Engineering a Nanobody Against a DUF1844 Protein

The target is a bacterial DUF1844 domain-containing protein.

Target sequence: MLASAEEVGVSARPEISFNALVVSLATSAAVHLGDVVDSSSGKRQSPNIEAAGHMLDLLVVLADKTKGNLTPGEEVFLTRVLKELRMRYAEACNSGGSATP

Starting nanobody, numbered sequentially rather than by an antibody scheme: QVQLVESGGALVQPGGSLRLSCAASGFDFDIALFRWYRQAPGKEREWVAGMLAVLSLTSYEDSVKGRFTISRDDARNTVYLQMNSLKPEDTAVYYCNVYSGGEYWGQGTQVTVSS

Predicted starting complex, target first:
């Protein structure tokens, strides 16, 4: 029983934070890099560098569009996530889509 | 200078537990890609577990899922591999690996599971 009735829906939807949004996008990048099992298939996928790069680009757009509008904690977290994923992305590119995470 | 020092390898009985440690220095511990590998006699080195430090995202080789847990202690700059329900096929030299601007390996620690 979810969604339509106002009173019934109150308990079903937790608040989504900015950091949760960042984690969602970053996890998608990590799945494409083979660092996390794709929860929908239950299997670790072969690295897809192009798809991972696109997810990283989305994070860069997010960083640009939110510039000046983040709390200090949000800004630090996003900066660190980007540094980590760029580092992993570079590793994957240098290994030609390495099979190891 | 990056340094990785593994410890905790031992001889244990099947079903037993061990915790391996990898004391790390010489890089930004908060932004790194941590991994454990193992190499059994006559076999190629294989990936066991990995962690993206900032995201705290972990992943495991299928045969160790549910038995092994990778973790870290930021205060001690140490990465751990908790190994439970150990089996004879887990016998190997275990290596700590880090990627932080380059790839670095520890010297390995021997784990032997036998009755």
């Amino acid at each position: 029983m979810l969604a339509s009735a106002e009173e019934v829906g109150v308990s079903a939807r937790p608040e989504i934070s900015f950091n949760a949004l960042v984690v969602s996008l970053a996890t998608s990048a990590a799945v494409h890099l083979g660092d996390v099992v794709d929860s929908s298939s239950g299997k670790r996928q072969s690295p897809n560098i192009e798809a991972a790069g696109h997810m990283l680009d989305l994070l860069v757009v997010l960083a640009d569009k939110t510039k000046g509008n983040l709390t200090p904690g949000e800004e630090v977290f996003l900066t660190r996530v980007l540094k980590e994923l760029r580092m992993r992305y570079a590793e994957a590119c240098n290994s030609g889509g390495s099979a190891t995470p | 200078q990056v340094q990785l020092v593994e410890s905790g390898g031992a001889l244990v009985q099947p079903g037993g537990s061990l915790r391996l440690s990898c004391a790390a220095s010489g890089f930004d511990f908060d932004i790194a890609l941590f991994r454990w590998y193992r190499q059994a006699p006559g076999k190629e080195r294989e990936w066991v577990a990995g962690m993206l430090a900032v995201l705290s995202l972990t992943s495991y080789e299928d045969s160790v899922k549910g038995r092994f847990t990778i973790s870290r202690d930021d205060a001690r700059n140490t990465v751990y591999l908790q190994m439970n329900s150990l089996k004879p096929e887990d016998t190997a030299v275990y290596y700590c690996n880090v990627y932080s601007g380059g790839e670095y390996w520890g010297q390995g620690t021997q784990v032997t599971v036998s009755s």

The structures and binding effects described here all come from computation, and none has been measured.

Once Leu55Phe, Tyr99Trp and Ser100Pro are introduced, the nanobody is predicted to bind far more loosely than the starting sequence. Originally, its CDR2 residue Leu55 rests against target Ala26, Val81 and Leu85, while in CDR3 Tyr99 lies against target Met87 and Glu91 and Ser100 grazes Met87. The mutant cannot be placed reliably on the target, so the effects of larger rings and a proline-constrained backbone cannot be separated. The starting design remains the parent sequence, on which the next mutations are made.

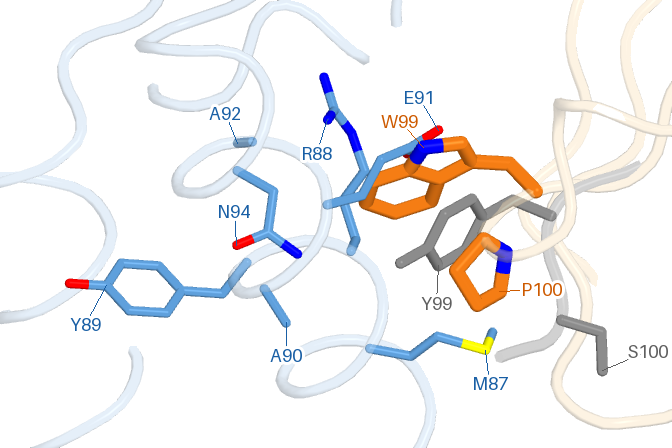
Tyr99Trp and Ser100Pro are overlaid on the parent pose near target Met87 and Glu91, with old side chains gray, new ones orange and target residues blue. In every panel, a dashed line is a polar contact in that particular model; only those that persist from model to model count as bonds in the text.

Against the target, the Val54Tyr and Tyr99Lys design is predicted to perform far worse than the parent sequence. Binder Val54 nestles among target Phe77, Arg80, Val81 and Glu84, with a backbone hydrogen bond to Glu84. Tyrosine may be too bulky there, and lysine removes the ring that lay against target Met87. Without a dependable mutant structure, either explanation is possible.

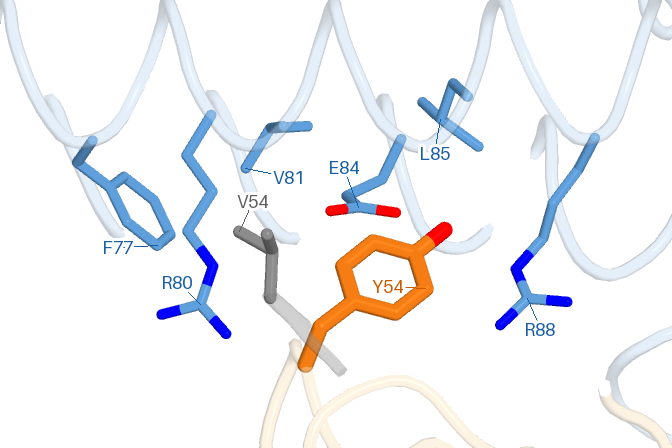
Val54Tyr is shown with target Phe77, Arg80, Val81 and Glu84.

Carrying Val54Ala and Tyr99Leu, the modelled complex appears far less stable than that of the parent sequence. Both replacements are hydrophobic, but they offer less surface to the target, around Phe77 and Met87 respectively. Thinning both contacts at once may explain why no clear binding arrangement emerges.

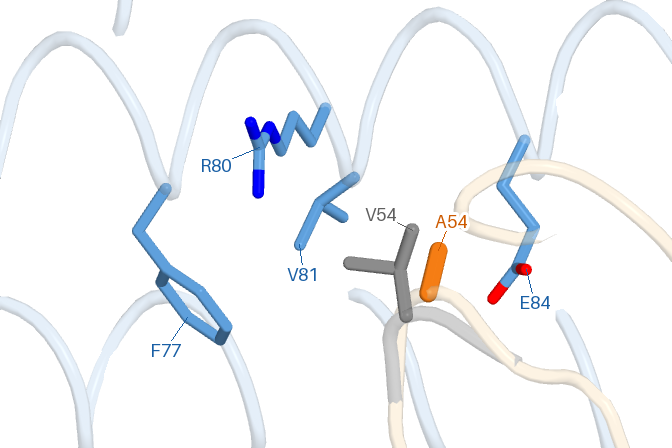
Val54Ala is overlaid on the parent pose beside target Phe77 and Val81.

With Ala53Phe, Val54Ala and Tyr99Asp in place, predicted binding is much weaker. In the parent, binder Ala53 hydrogen-bonds to target Glu84 through its backbone, which a new side chain need not prevent. Aspartate at binder position 99, however, would put a negative charge beside target Glu91. Repulsion is plausible, although the mutant's position is unresolved and no mutation is tested alone.

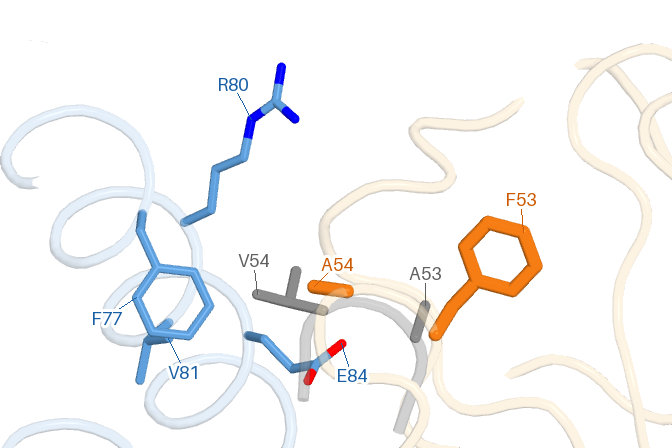
Ala53Phe and Val54Ala are superimposed on the parent pose near target Arg80 and Glu84.

The Arg35Lys, Leu55Val and Ser59Asp form is computed to perform far below the parent sequence. Binder Arg35 forms a salt bridge with target Glu91, and lysine keeps the charge with less reach. Valine shortens the side chain that meets target Ala26 and Leu85. Binder Ser59 hydrogen-bonds to the backbone of target Asp35, where another acid may be unwelcome. Any of these could account for the lack of a settled complex.

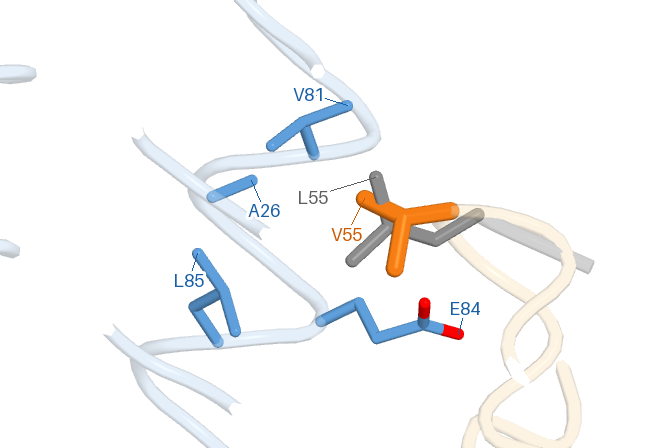
Leu55Val is overlaid on the parent pose among target Ala26, Val81 and Leu85.

Bearing Leu33Val and Val54Glu, the complex is predicted to be far less stable. Binder Leu33, in CDR1, normally contacts target Met87 and Arg88. The mutant gives no trustworthy geometry, but its new glutamate would face hydrophobic Phe77 and Val81 and acidic Glu84 on the target, probably a costly setting for a negative charge.

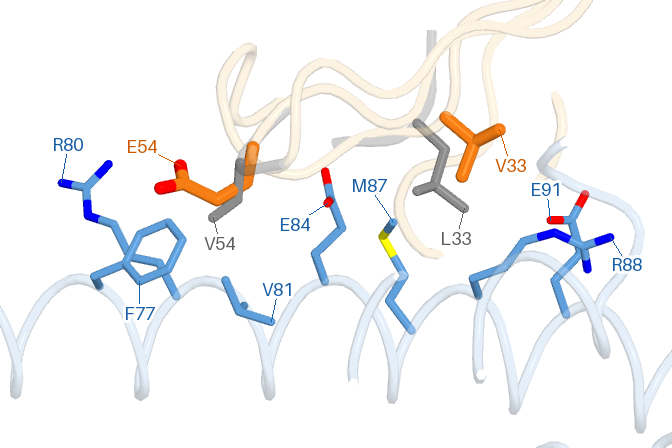
Leu33Val and Val54Glu are shown with target Phe77, Glu84, Met87 and Arg88.

Once Ile31Val and Leu33Thr are introduced, the nanobody is predicted to bind more tightly. Binder Ile31 touched target Lys83 and Glu84, and the smaller valine adds Arg80 and Met87. Binder Thr33 gives up target Met87 but stays against Arg88. Elsewhere, binder Asp28 gains a salt bridge to target Lys83, and binder Leu52 reaches target Arg88. Together, the smaller side chains may let CDR1 settle closer to the helix. This design becomes the parent sequence.

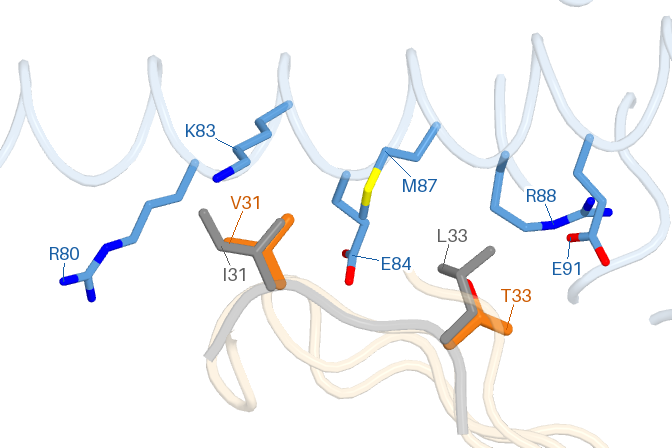
Ile31Val and Leu33Thr are shown with target Arg80, Lys83, Met87 and Arg88.

Against the target, the Arg35Tyr and Ser59Thr design is expected to fare far worse than the new parent sequence. Binder Ser59 now only brushes target Asp35 and Arg44, whereas binder Arg35 pairs with target Glu91 and hydrogen-bonds to Thr100. Tyrosine would relieve the like-charge proximity to target Arg88 but forfeit the salt bridge. That may be a poor trade, though the mutant's contacts are unknown.

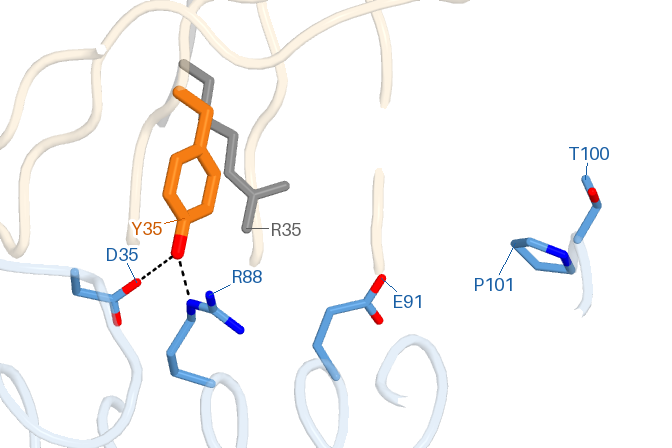
Arg35Tyr is shown near target Arg88, Glu91 and Thr100.

Carrying Val31Thr and Thr58Ile, the modelled complex appears far less stable and has no well-defined arrangement. Threonine resembles valine in shape but introduces a hydroxyl where binder Val31 meets target Arg80, Lys83, Glu84 and Met87. Burying that polar group may be unfavorable. Binder Thr58 has no steady target contact, so the interface does not explain any contribution from isoleucine.

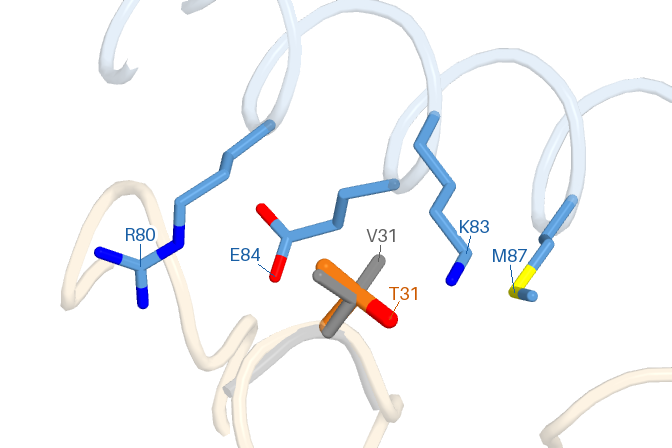
Val31Thr is shown among target Arg80, Lys83, Glu84 and Met87.

With Arg35Leu and Leu57Tyr, the nanobody is predicted to bind far more loosely. Leucine cannot replace the salt bridge to target Glu91, and tyrosine may crowd the site where binder Leu57 meets target Thr27 and Val36. Both ideas rest on the parent structure, since the mutant's placement is uncertain.

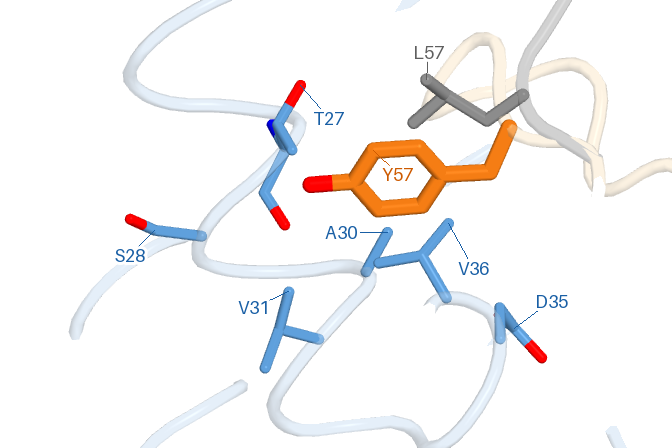
Leu57Tyr is overlaid on the parent pose near target Thr27 and Val36.

The Ala53Leu, Leu55Tyr and Ser100Asn form performs far worse than the parent sequence in the prediction. Binder Ala53 contributes through its backbone and Ser100 hardly contacts the target, which draws attention to Leu55. Tyrosine there would bring a hydroxyl toward nonpolar target Ala26 and Val81, although no reliable complex confirms this mismatch.

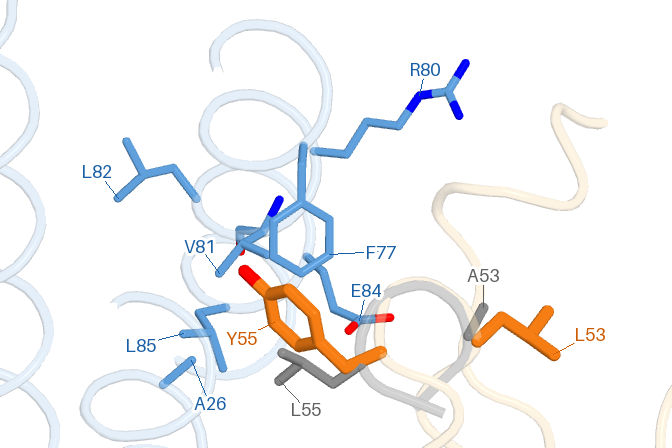
Ala53Leu and Leu55Tyr are superimposed on the parent pose near target Ala26, Val81 and Glu84.

Bearing Val54Tyr, Tyr99Lys and Ser100Trp, the computed complex appears far less stable. The first two mutations have already fared badly together, and neither the revised CDR1 nor a tryptophan near target Met87 restores a defined binding mode. Crowding near target Val81 and loss of the binder's Tyr99 ring remain reasonable explanations.

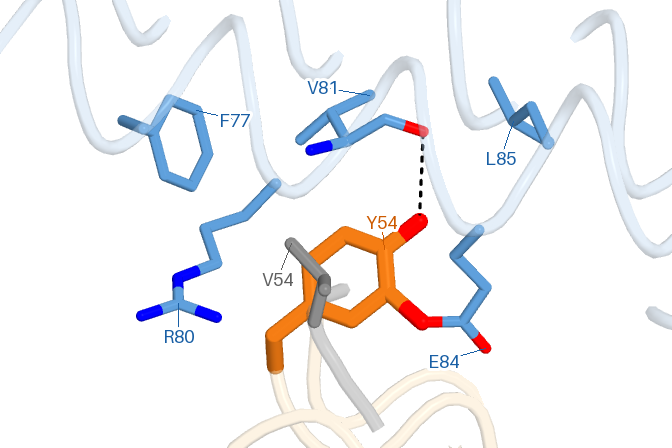
Val54Tyr is shown beside target Phe77, Val81, Glu84 and Leu85.

Once Arg35Tyr and Leu57Tyr are combined, predicted binding is far weaker, with no convincing fit to the target. The salt bridge to target Glu91 is again impossible, and a larger ring must fit beside target Thr27 and Val36. The repeated losses suggest that binder Arg35 matters, although other mutations accompany each replacement.

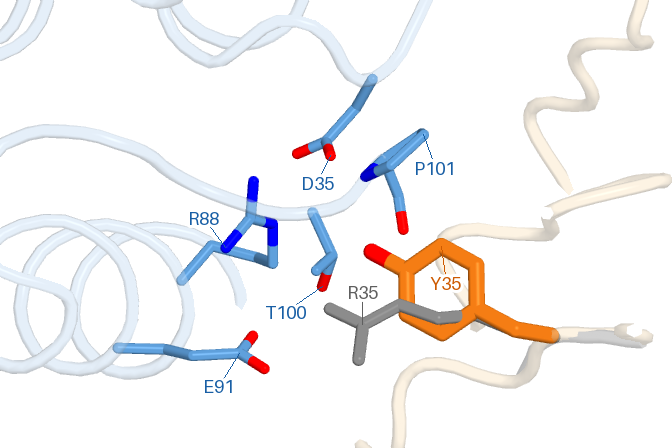
Arg35Tyr is overlaid on the parent pose near target Arg88 and Glu91.

Against the target, the Thr33Gln, Leu52His and Leu55Tyr design is predicted to perform far worse than the parent sequence. Glutamine lengthens the side chain facing target Arg88, histidine puts a polar ring where leucine met target Asp35, Glu84 and Arg88, and tyrosine again brings a hydroxyl toward target Ala26 and Val81. The model is too uncertain to show which is disruptive.

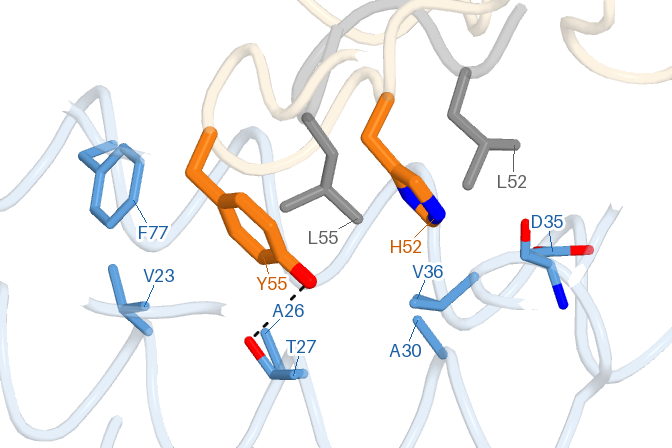
Leu52His and Leu55Tyr are shown with target Val23, Ala26, Ala30 and Asp35.

Carrying Val31Ile and Val54Ala, the modelled complex appears less stable than that of the parent sequence. Binder Ile31 touches the same target residues as valine did, while Ala54 keeps its backbone hydrogen bond to target Glu84 but loses Phe77. Binder Asp30 gains contact with target Arg80, but the links from binder Asp28 to target Lys83 and from binder Leu52 to target Arg88 disappear. Both links arrived with the smaller CDR1 residues, so restoring isoleucine may partly undo that fit.

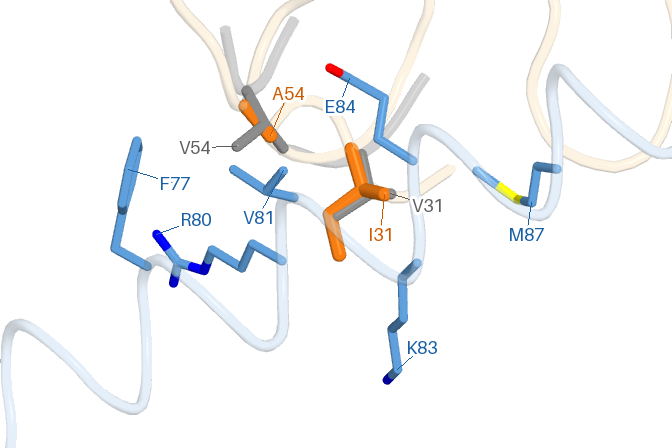
Val31Ile and Val54Ala are shown with target Phe77, Arg80, Lys83 and Glu84.

With Ala53Met, Val54Ala and Glu103Asn, the nanobody is predicted to bind more tightly. Binder Glu103 sat near the like charge of target Glu91, whereas asparagine hydrogen-bonds to it. Binder Met53 and Ala54 retain their backbone bonds to target Glu84, although Ala54 again loses target Phe77. Smaller shifts include new contacts from binder Trp47 to target Val37 and binder Ser59 to target Val36, while binder Val31 leaves target Met87. Replacing repulsion with a hydrogen bond is an attractive explanation, but its effect is not isolated. All three mutations pass into the parent sequence.

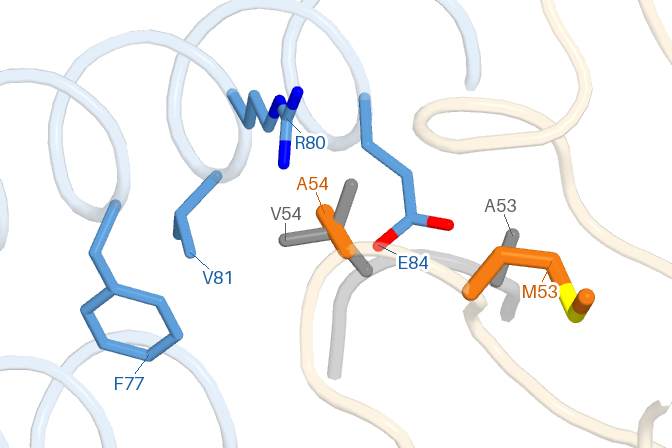
Ala53Met and Val54Ala are shown beside target Phe77, Arg80, Val81 and Glu84.

The Leu55Phe, Thr58Pro and Ser100Ala form is computed to perform better than the parent sequence. Binder Leu55 contacted target Val23, Ala26 and Val81, and phenylalanine keeps these while reaching Phe77 and Leu85. Binder Pro58 makes no steady contact, Ala100 only grazes target Met87, and binder Asp28 loses its salt bridge to target Lys83. Fuller hydrophobic packing may drive the gain, though proline could also shape the loop. The earlier loss with Leu55Phe therefore probably reflects its companion mutations or its different parent. This design becomes the parent sequence.

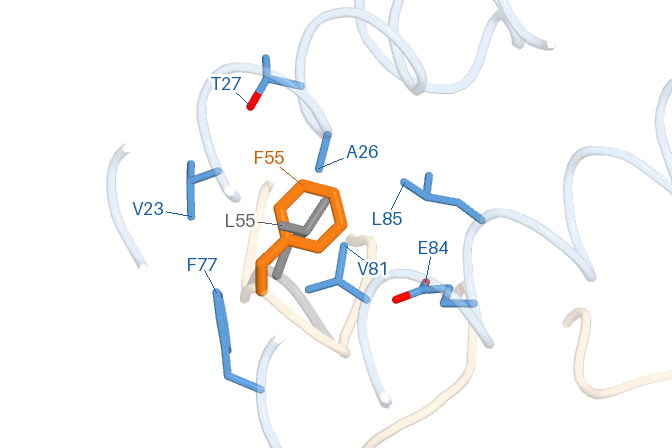
Leu55Phe is shown among target Val23, Ala26, Phe77, Val81 and Leu85.

Bearing Asp30Thr, Thr33Pro and Asn103Thr, the predicted complex appears less stable. Binder position 30 trades a salt bridge with target Arg80 for a hydrogen bond. Proline still touches target Glu84 and Arg88 but lacks threonine's hydrogen bond to Glu84, and binder Thr103 scarcely reaches target Glu91. A new salt bridge from binder Asp28 to target Arg80 apparently does not compensate for these weakened polar contacts.

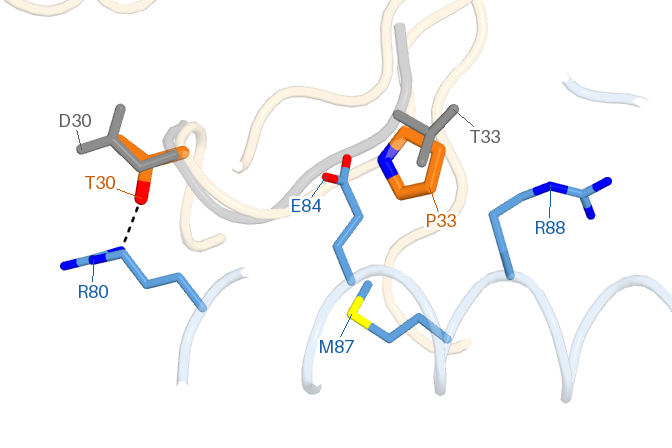
Asp30Thr and Thr33Pro are shown with target Arg80, Glu84 and Arg88.

Once Asp30Tyr, Ala54Met and Tyr99Asn are introduced, the nanobody is expected to bind far more loosely. These remove the charge paired with target Arg80, put a long side chain beside target Val81 and Glu84, and take away the ring against target Met87. No credible bound structure is available to apportion the loss.

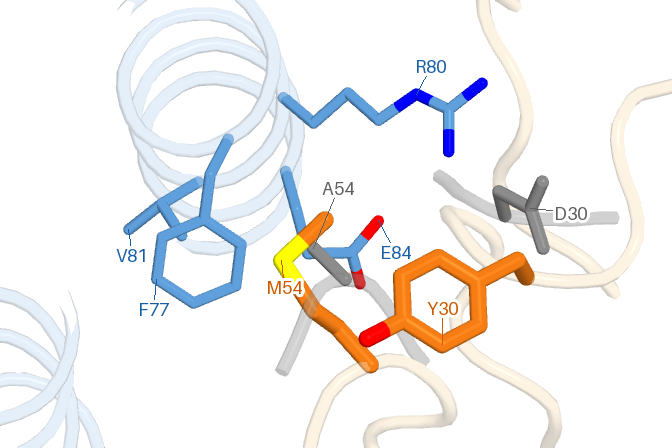
Asp30Tyr and Ala54Met are shown with target Phe77, Arg80, Val81 and Glu84.

The best design overall carries Ile31Val, Leu33Thr, Ala53Met, Val54Ala, Leu55Phe, Thr58Pro, Ser100Ala and Glu103Asn. Its interface is modelled with confidence, and it is predicted to bind far better than the starting nanobody.

Final sequence: QVQLVESGGALVQPGGSLRLSCAASGFDFDVATFRWYRQAPGKEREWVAGMLMAFSLPSYEDSVKGRFTISRDDARNTVYLQMNSLKPEDTAVYYCNVYAGGNYWGQGTQVTVSS

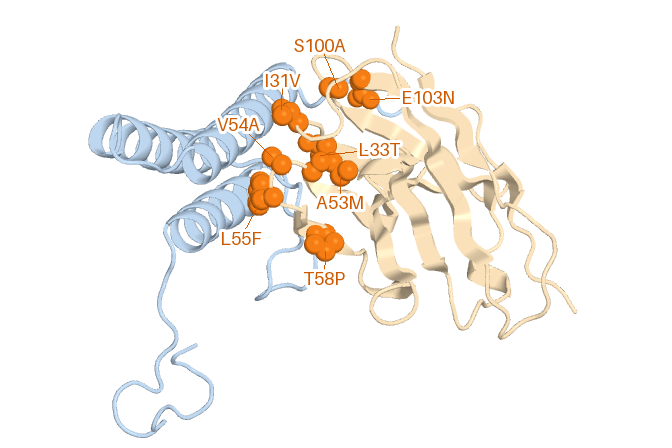
The final complex shows the target in pale blue and the nanobody in pale orange, with mutated side chains as orange spheres.

The predictions favor a binder whose CDR2 covers the hydrophobic patch formed by target Val23, Ala26, Phe77, Val81 and Leu85. Phenylalanine suits binder position 55 when position 54 is alanine, and the backbones of positions 53 and 54 hydrogen-bond to target Glu84. Leucines at binder positions 52 and 57 extend the contact toward target Thr27, Ala30 and Val36, while framework Trp47 meets target Val37 and Arg44.

Along the charged target helix, the predictions favor compact or complementary side chains. In CDR1 these are Asp30 for target Arg80, a small nonpolar Val31, Thr33 for target Glu84, and Arg35 for target Glu91. In CDR3 they are Tyr99 against target Met87 and a neutral Asn103 that hydrogen-bonds to target Glu91. The predictions disfavor designs with bulky or charged residues at binder position 54, tyrosine at 55 or 57, or replacements for Arg35 and Tyr99, although each of these preferences is inferred from mutations made in combination.